User: The target is a carboxymuconolactone decarboxylase family protein: MARVPYLDGDDVPEEYGAVFERSRSGATHLFGALANDPPVLDAFVSFARVLWAECGLDEAERELVVLTVARQTHADYEWHQHVPLALDAGLSEADIRLVREGRYDDLDPRREALAGYAAAVSAATVDDALYRALAERVDDRTVVGVTMLAATYTGLARFLDALAIGPEESFVGWGLDRLGGDDDPADDPAPGDIPK

The starting nanobody, numbered sequentially, is: QVQLVESGGGMVQPGGSLRLSCAASGFNVWYSVVSWVRRAPGKGPEWVSSIRGDGGTTSYADSVEGRFTISRDNAKNTLYLQMNSLKPEDTALYYCARLLDDEFEERTYWGQGTQVTVSS

Structure prediction before any mutation:
């Protein structure tokens, strides 16, 4: 059981409620726990949004880094949250299995460099060889972005563990299976905010 | 990067049929929330249909239910809209859309659209 309550948009001052209007992320236990300190939640989401958009990685590569850190830190919450996101983003089931097993050298060379580096950031074991393998394939902006992404998700893994934040009540765990469960919220139609 | 490219539009008489395609790259249609949206002349966007990554749950606007069928092909990473019993009011530019809603990013990706014209 979590060591703080999971709050929602009704529980925070109105100026901090915008994050809860998103369909998926507004329902997460991570955001619910962070909402106990609304200015920190707001600042963190703003930072993470920029990091996510500007780290220099495509969608699949970002999810590869996040899954690698989740595996490295034993962050089951982030693992299960991000497997379906990684599949959506185009990361293959085969590559996700390789990450789960720590078999980074069986990935293609670019993904091997990203995953190996991200794991080492999380373990504080980056060396010159890992850095060079990454730097041969990406520019300095992307080296910084990958490093910050891996470091941030390492910190999130520790935050989740320290506060005993578990999966959402309706969460059934994805492993590498397709999304399943009898009570899937997917029955709702696409929202009316599909752009003009 | 994420791309959505619609095709299959054209002119058809009332009561006719068309099949739209949306070729996707940079993400997996099978695991995504993907939608068809249309814009008729002089009107704002109107949601038409969606298919979800959860095993293919589909939904339809009332105006098209029973006449249109959304589907997808994992091998081709392609979304389809089969449109039957077409009416003049179905005349619109049809867009394919992908909704990304993850931990920190909520964003909709759009194709360029394909024109459907239903006239006698």
């Amino acid at each position: 059981m979590a060591r703080v309550p999971y709050l929602d948009g009704d529980d925070v001052p109105e100026e901090y409620g915008a994050v809860f209007e998103r369909s998926r992320s507004g329902a997460t236990h991570l955001f619910g726990a962070l909402a106990n300190d609304p200015p920190v939640l707001d600042a963190f989401v703003s930072f993470a949004r920029v990091l996510w958009a500007e780290c220099g990685l495509d969608e699949a590569e970002r999810e590869l880094v996040v899954l690698t850190v989740a595996r490295q830190t034993h962050a089951d919450y982030e693992w299960h949250q991000h497997v379906p996101l990684a599949l959506d983003a185009g990361l293959s089931e085969a590559d996700i299995r390789l990450v789960r097993e720590g078999r980074y050298d069986d990935l293609d060379p670019r993904r091997e460099a990203l995953a190996g580096y991200a794991a080492a950031v999380s373990a504080a074991t980056v060396d010159d060889a890992l850095y060079r393998a990454l730097a041969e394939r990406v520019d300095d902006r992307t080296v910084v972005g990958v490093t910050m992404l891996a470091a941030t998700y390492t910190g999130l893994a520790r935050f989740l563990d320290a506060l005993a934040i578990g999966p959402e009540e309706s969460f059934v765990g994805w492993g590498l299976d397709r999304l399943g469960g009898d009570d899937d919220p997917a029955d709702d139609p696409a929202p009316g905010d599909i752009p003009k | 990067q994420v791309q959505l490219v619609e095709s299959g539009g054209g002119m058809v008489q009332p009561g006719g049929s068309l099949r739209l395609s949306c070729a996707a790259s940079g993400f997996n249609v099978w695991y995504s929330v993907v939608s068809w949206v249309r814009r008729a002349p002089g009107k704002g966007p109107e949601w038409v249909s969606s298919i979800r990554g959860d095993g293919g749950t589909t939904s339809y606007a009332d105006s098209v239910e029973g006449r249109f069928t959304i589907s997808r092909d994992n091998a081709k990473n392609t979304l389809y809209l089969q449109m039957n019993s077409l009416k003049p009011e179905d005349t619109a530019l049809y867009y394919c859309a992908r909704l990304l809603d993850d931990e920190f990013e909520e964003r909709t990706y759009w194709g360029q659209g394909t024109q459907v014209t239903v006239s006698s």

Model: All structures and effects described here are model predictions, untested by experiment.

User: The first mutant is S59→R + E106→D. Binder S59 in CDR2 has no lasting target contact, while E106 in CDR3 rests against target R22. Does the pair make the nanobody a weaker binder?

Model: Yes, it is predicted to be weaker, so the starting design remains the template, the best design so far. No reliable pose emerges. The shorter aspartate may reach target R22 less well, but either mutation could be responsible.

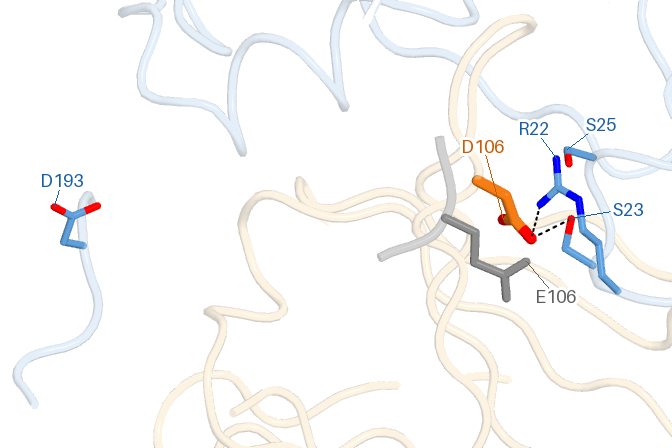
Binder E106→D near target R22, S23 and S25, with the old side chain gray, the new one orange and target residues blue. Each close-up shows one of several predicted models, with close polar atoms joined by dashes; the text counts only contacts that most of the models share.

User: Binder R98 in CDR3 forms salt bridges with target E59 and D88. Does R98→Y strengthen or weaken the complex?

Model: It weakens the modelled complex, and the template keeps R98. The mutant cannot be placed with confidence, plausibly because neutral tyrosine cannot replace a positive charge between these acidic residues.

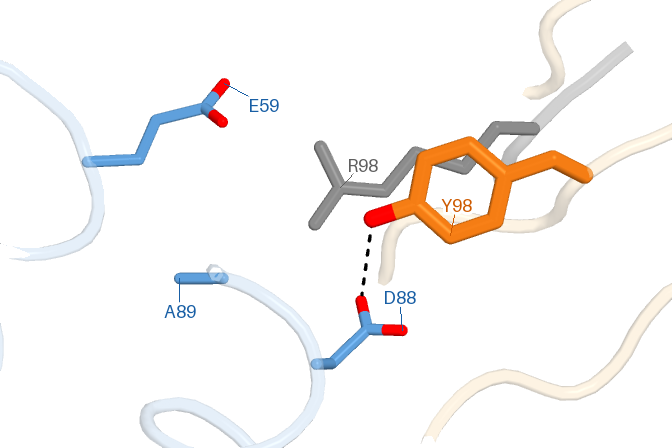
Binder R98→Y beside target E59, D88 and A89.

User: Binder R52 in CDR2 grazes target A186, D187 and D188, and R98 pairs with target E59 and D88. What's R52→L + R98→F likely to do to binding?

Model: Likely diminish it, the predictions say, so neither is kept. The pose is uncertain. Another aromatic at 98 fares poorly, which fits a need for charge, though R52→L may contribute.

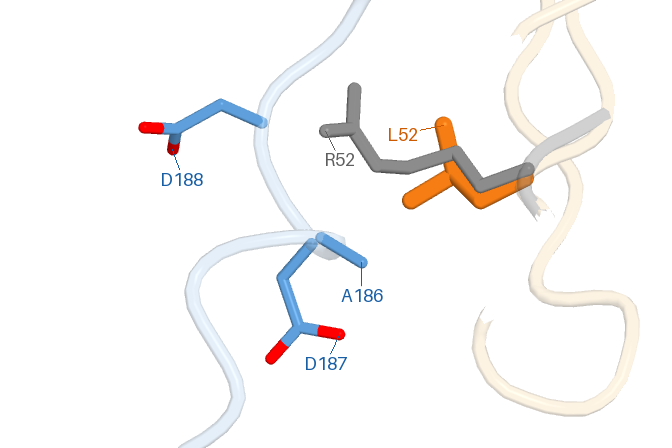
Binder R52→L, overlaid on the template's pose, near target A186, D187 and D188.

User: Binder L100 in CDR3 only brushes target E59 and D88. Is the L100→R mutant worth pursuing for binding?

Model: Yes, it is predicted to bind far better, and it becomes the template. The pose shifts, and R100 forms salt bridges with target E59, E63 and D88, lies against E59 and L85, and hydrogen-bonds to the L85 backbone. Binder D101 also gains a hydrogen bond to the target S23 backbone, and binder E103 settles against target Y153. Arginine's reach and charge probably suit this acidic patch enough to outweigh repulsion from nearby target R62.

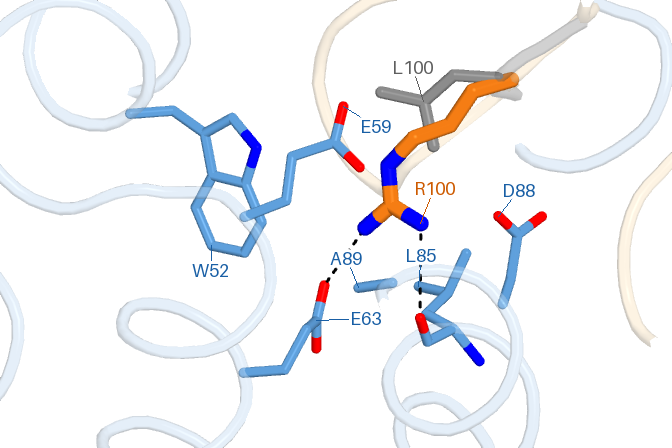
Binder L100→R among target E59, E63, L85 and D88.

User: In CDR3, binder D102 hydrogen-bonds to target W52 and packs against W52 and L85. Binder F104 nestles among target F31, F44, A48 and Y153, its backbone bonding to R22. Does D102→P + F104→V make this a weaker binder?

Model: Yes, far weaker by prediction, and the template stands. No dependable pose is found. Proline removes a hydrogen-bonding side chain and constrains the loop, while valine fills less of a hydrophobic pocket, so either could hurt.

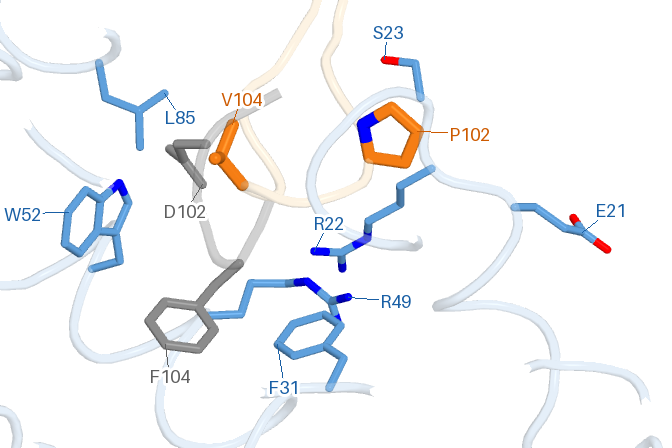
Binder D102→P + F104→V, overlaid on the template's pose, with target R22, F31, W52 and L85.

User: Does D102→L alone, changing that same contact with target W52 and L85, strengthen or weaken the complex?

Model: It greatly weakens the computed complex, so D102 stays. The mutant has no convincing placement. Leucine is of roughly similar size, which suggests that aspartate's polar end matters here.

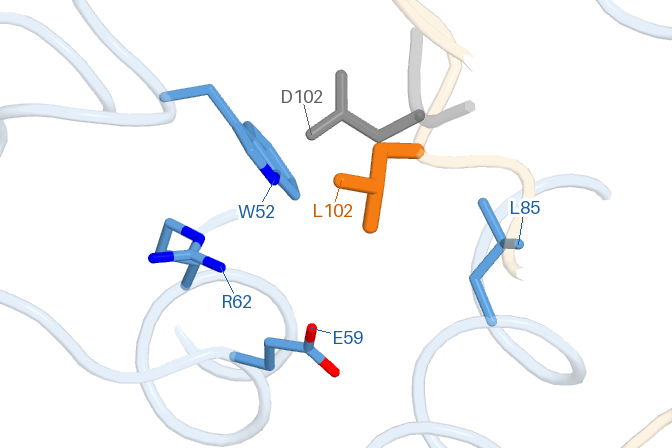
Binder D102→L near target W52, R62 and L85.

User: Binder D54 in CDR2 skims target I194. Binder E103 in CDR3 packs against and hydrogen-bonds to target H82 and Y153, close to the like-charged E78. What's D54→E + E103→R likely to do to binding?

Model: It is expected to diminish it sharply, and both are dropped. The pose is unresolved. Although arginine could complement target E78, it may be too long or unable to accept glutamate's hydrogen bonds. D54→E's share is unknown.

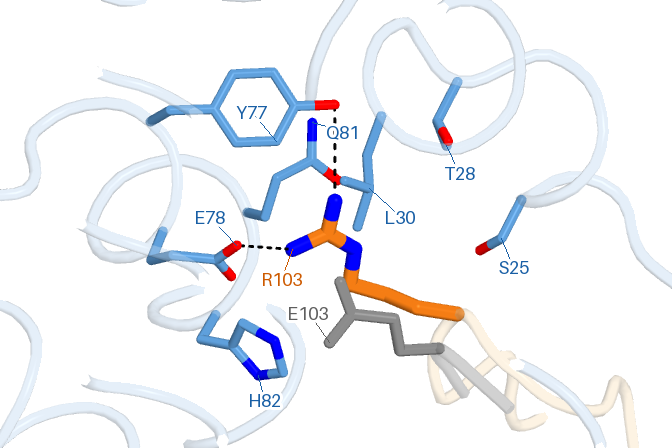
Binder E103→R near target L30, E78 and H82.

User: Is E103→P, at that same site against target H82 and Y153, worth pursuing for binding?

Model: No, predicted binding is far worse, and E103 stays. No trustworthy pose results. Proline would give up the side-chain hydrogen bonds and might distort CDR3.

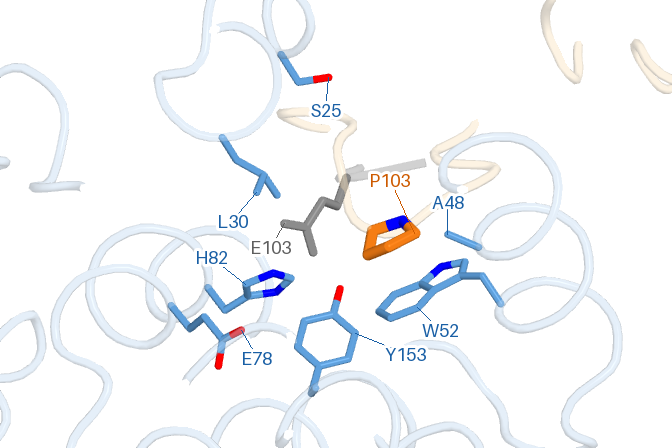
Binder E103→P with target E78, H82 and Y153.

User: Binder E105 in CDR3 lightly contacts target R22 and A53, while E103 engages target H82 and Y153. Does E103→K + E105→A make this a weaker binder?

Model: Yes, much weaker in the model, so the template is unchanged. Placement is again uncertain. E105→A is not isolated, but the results with arginine, proline and lysine together suggest that 103 prefers glutamate.

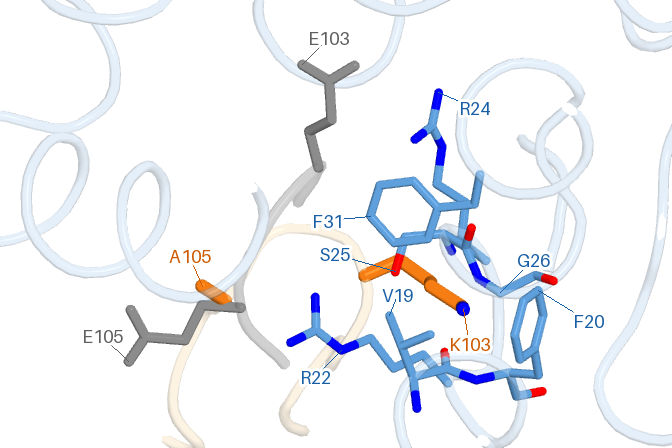
Binder E103→K + E105→A, overlaid on the template's pose, near target R22, R24, S25 and F31.

User: In CDR1, binder G26 grazes target E59 and A89, and V33 has no stable target contact. Does G26→A + V33→N strengthen or weaken the complex?

Model: It strengthens the predicted complex, and both mutations join the template. A26 just brushes target A89, N33 has no steady partner, and binder D101 loses its hydrogen bond to the target S23 backbone. These contacts don't explain the gain, and neither mutation can be credited alone.

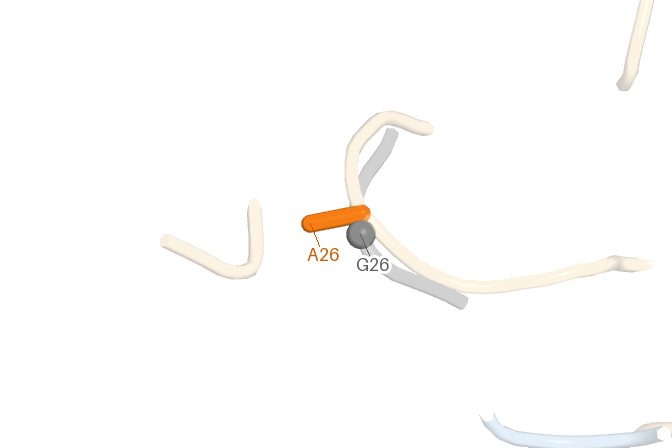
Binder G26→A, with no target residue near enough to draw.

User: Binder R100 bridges to target E59, E63 and D88 and contacts L85. What's R100→L likely to do to binding?

Model: Likely diminish it, according to the model, so R100 is retained. Leucine scarcely reaches target E59 and D88, and binder F104 loses its backbone hydrogen bond to target R49 and its packing with Y153. Arginine may therefore also steady the rest of the loop.

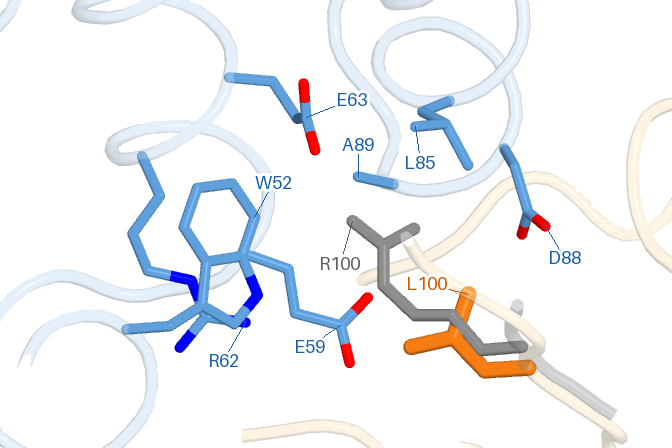
Binder R100→L among target E59, E63, L85 and D88.

User: Binder F104 now sits among target F31, F44, A48, R49, W52 and Y153, while T108 in CDR3 makes no persistent contact. Is F104→W + T108→I worth pursuing for binding?

Model: Yes, it is predicted to bind better and becomes the template. In a shifted pose, W104 keeps those neighbors, reaches target V45 and L156, and hydrogen-bonds to Y153. Binder D101 gains packing with target S25, and binder E103 and E106 gain contacts with target R22. The larger indole plausibly fills the pocket better. I108 has no steady target contact, but its contribution cannot be excluded.

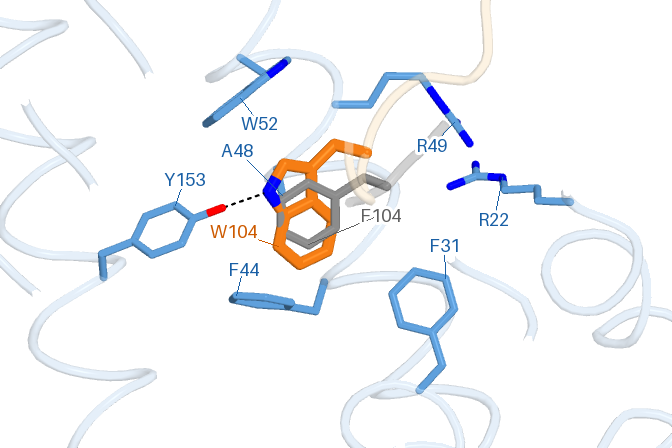
Binder F104→W among target F31, F44, A48, W52 and Y153.

User: Binder Y31 in CDR1 lies against target L87 and D88 and hydrogen-bonds to E93. Binder D102 still meets target W52 and L85. Does Y31→E + D102→Y make this a weaker binder?

Model: Yes, predicted binding is far weaker, and neither is kept. No credible pose appears. Glutamate could be repelled by target D88 and E93, and tyrosine could crowd W52, but the effects cannot be separated.

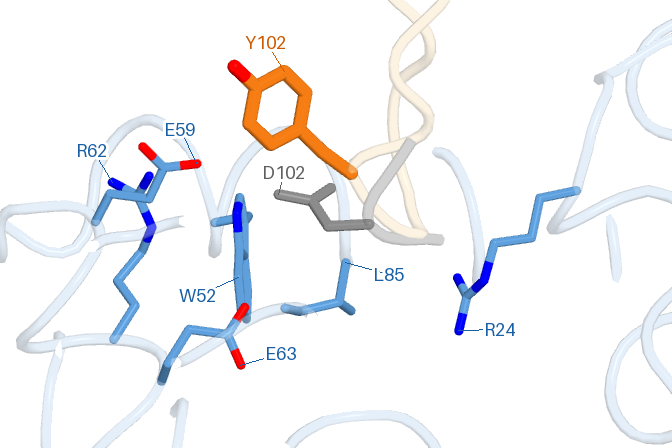
Binder D102→Y near target W52, R62, E63 and L85.

User: Binder R100 pairs with target E59, E63 and D88, and D102 bonds to target W52. Does R100→K + D102→R strengthen or weaken the complex?

Model: It severely weakens the modelled complex, so the template holds. The pose moves, K100 only skims target E59 and D88, and R102 rests on target L85 without the W52 bond. Binder D101 loses its hold on target R24, and binder E105 approaches the like-charged target E59. Positive charge at 100 seems insufficient, at least alongside R102.

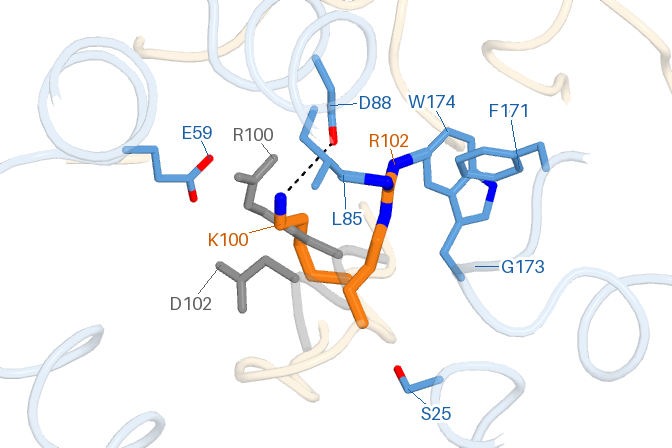
Binder R100→K + D102→R, with the old binder overlaid on the new pose, near target E59, L85 and D88.

User: Binder A26 brushes target A89, and W104 fills the pocket around target F31, F44 and Y153. What's A26→G + W104→L likely to do to binding?

Model: It is computed to diminish it greatly, so A26 and W104 remain. The mutant lacks a reliable pose. Leucine, like valine, may be too small for the pocket, though both come with a second mutation.

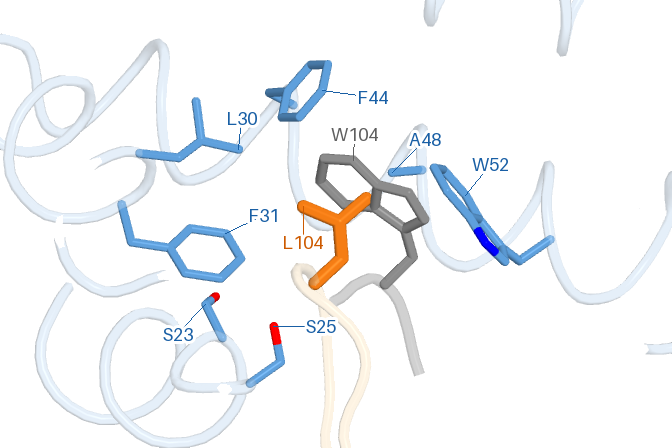
Binder W104→L near target F31, F44, A48 and W52.

User: Binder Y31 contacts target L87, D88 and E93, while D54 now lies near the like-charged target D188. Is Y31→L + D54→K worth pursuing for binding?

Model: No, it is expected to bind far worse, and the template is kept. In an altered pose, L31 retains only target L87, and K54 grazes target L179, G180 and G181. Binder V37 and W110 gain packing against target I194. Losing tyrosine's ring and hydroxyl may be costly, though K54 could share the blame.

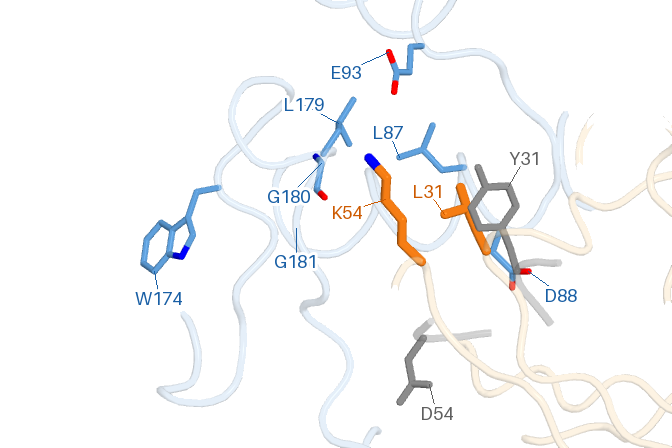
Binder Y31→L + D54→K with target L87, D88, E93 and L179.

User: Which design is best overall?

Model: The template carrying G26→A + V33→N + L100→R + F104→W + T108→I ranks far above the start and has a confidently predicted interface: QVQLVESGGGMVQPGGSLRLSCAASAFNVWYSNVSWVRRAPGKGPEWVSSIRGDGGTTSYADSVEGRFTISRDNAKNTLYLQMNSLKPEDTALYYCARLRDDEWEERIYWGQGTQVTVSS

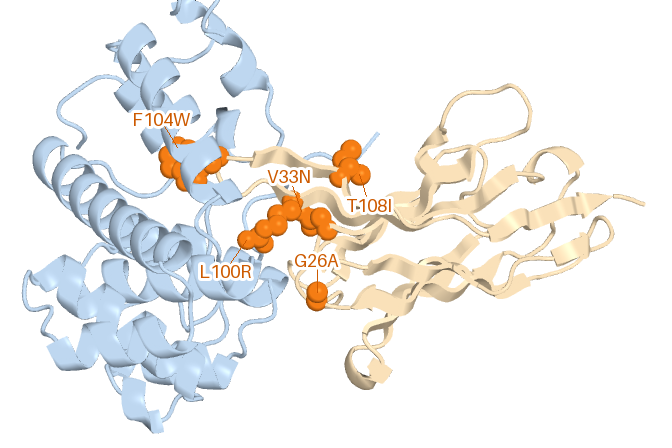
The whole final complex, with the target pale blue, the binder pale orange and side chains that differ from the start as orange spheres.

User: What does this target want from a binder?

Model: The predictions favor an interface carried mainly by CDR3. Arginines at binder 98 and 100 meet the acidic patch of target E59, E63 and D88. A large aromatic at 104, tryptophan in the best design, fills the pocket lined by target F31, F44, W52 and Y153.

Between them, aspartate is favored at 102, bonding to target W52, and glutamate at 103, although its hydrogen bonds to target H82 and Y153 are absent from the final model. Binder D101, E103 and E106 hold the target loop from R22 to S25. In CDR1, N28, Y31 and S32 gather around target D88, with the tyrosine also bonding to target E93.

The predictions argue against aromatics at 98, leucine at 100, and replacing D102 or E103. On the less direct evidence of paired mutations, they also discourage smaller aliphatic residues at 104 and giving up Y31.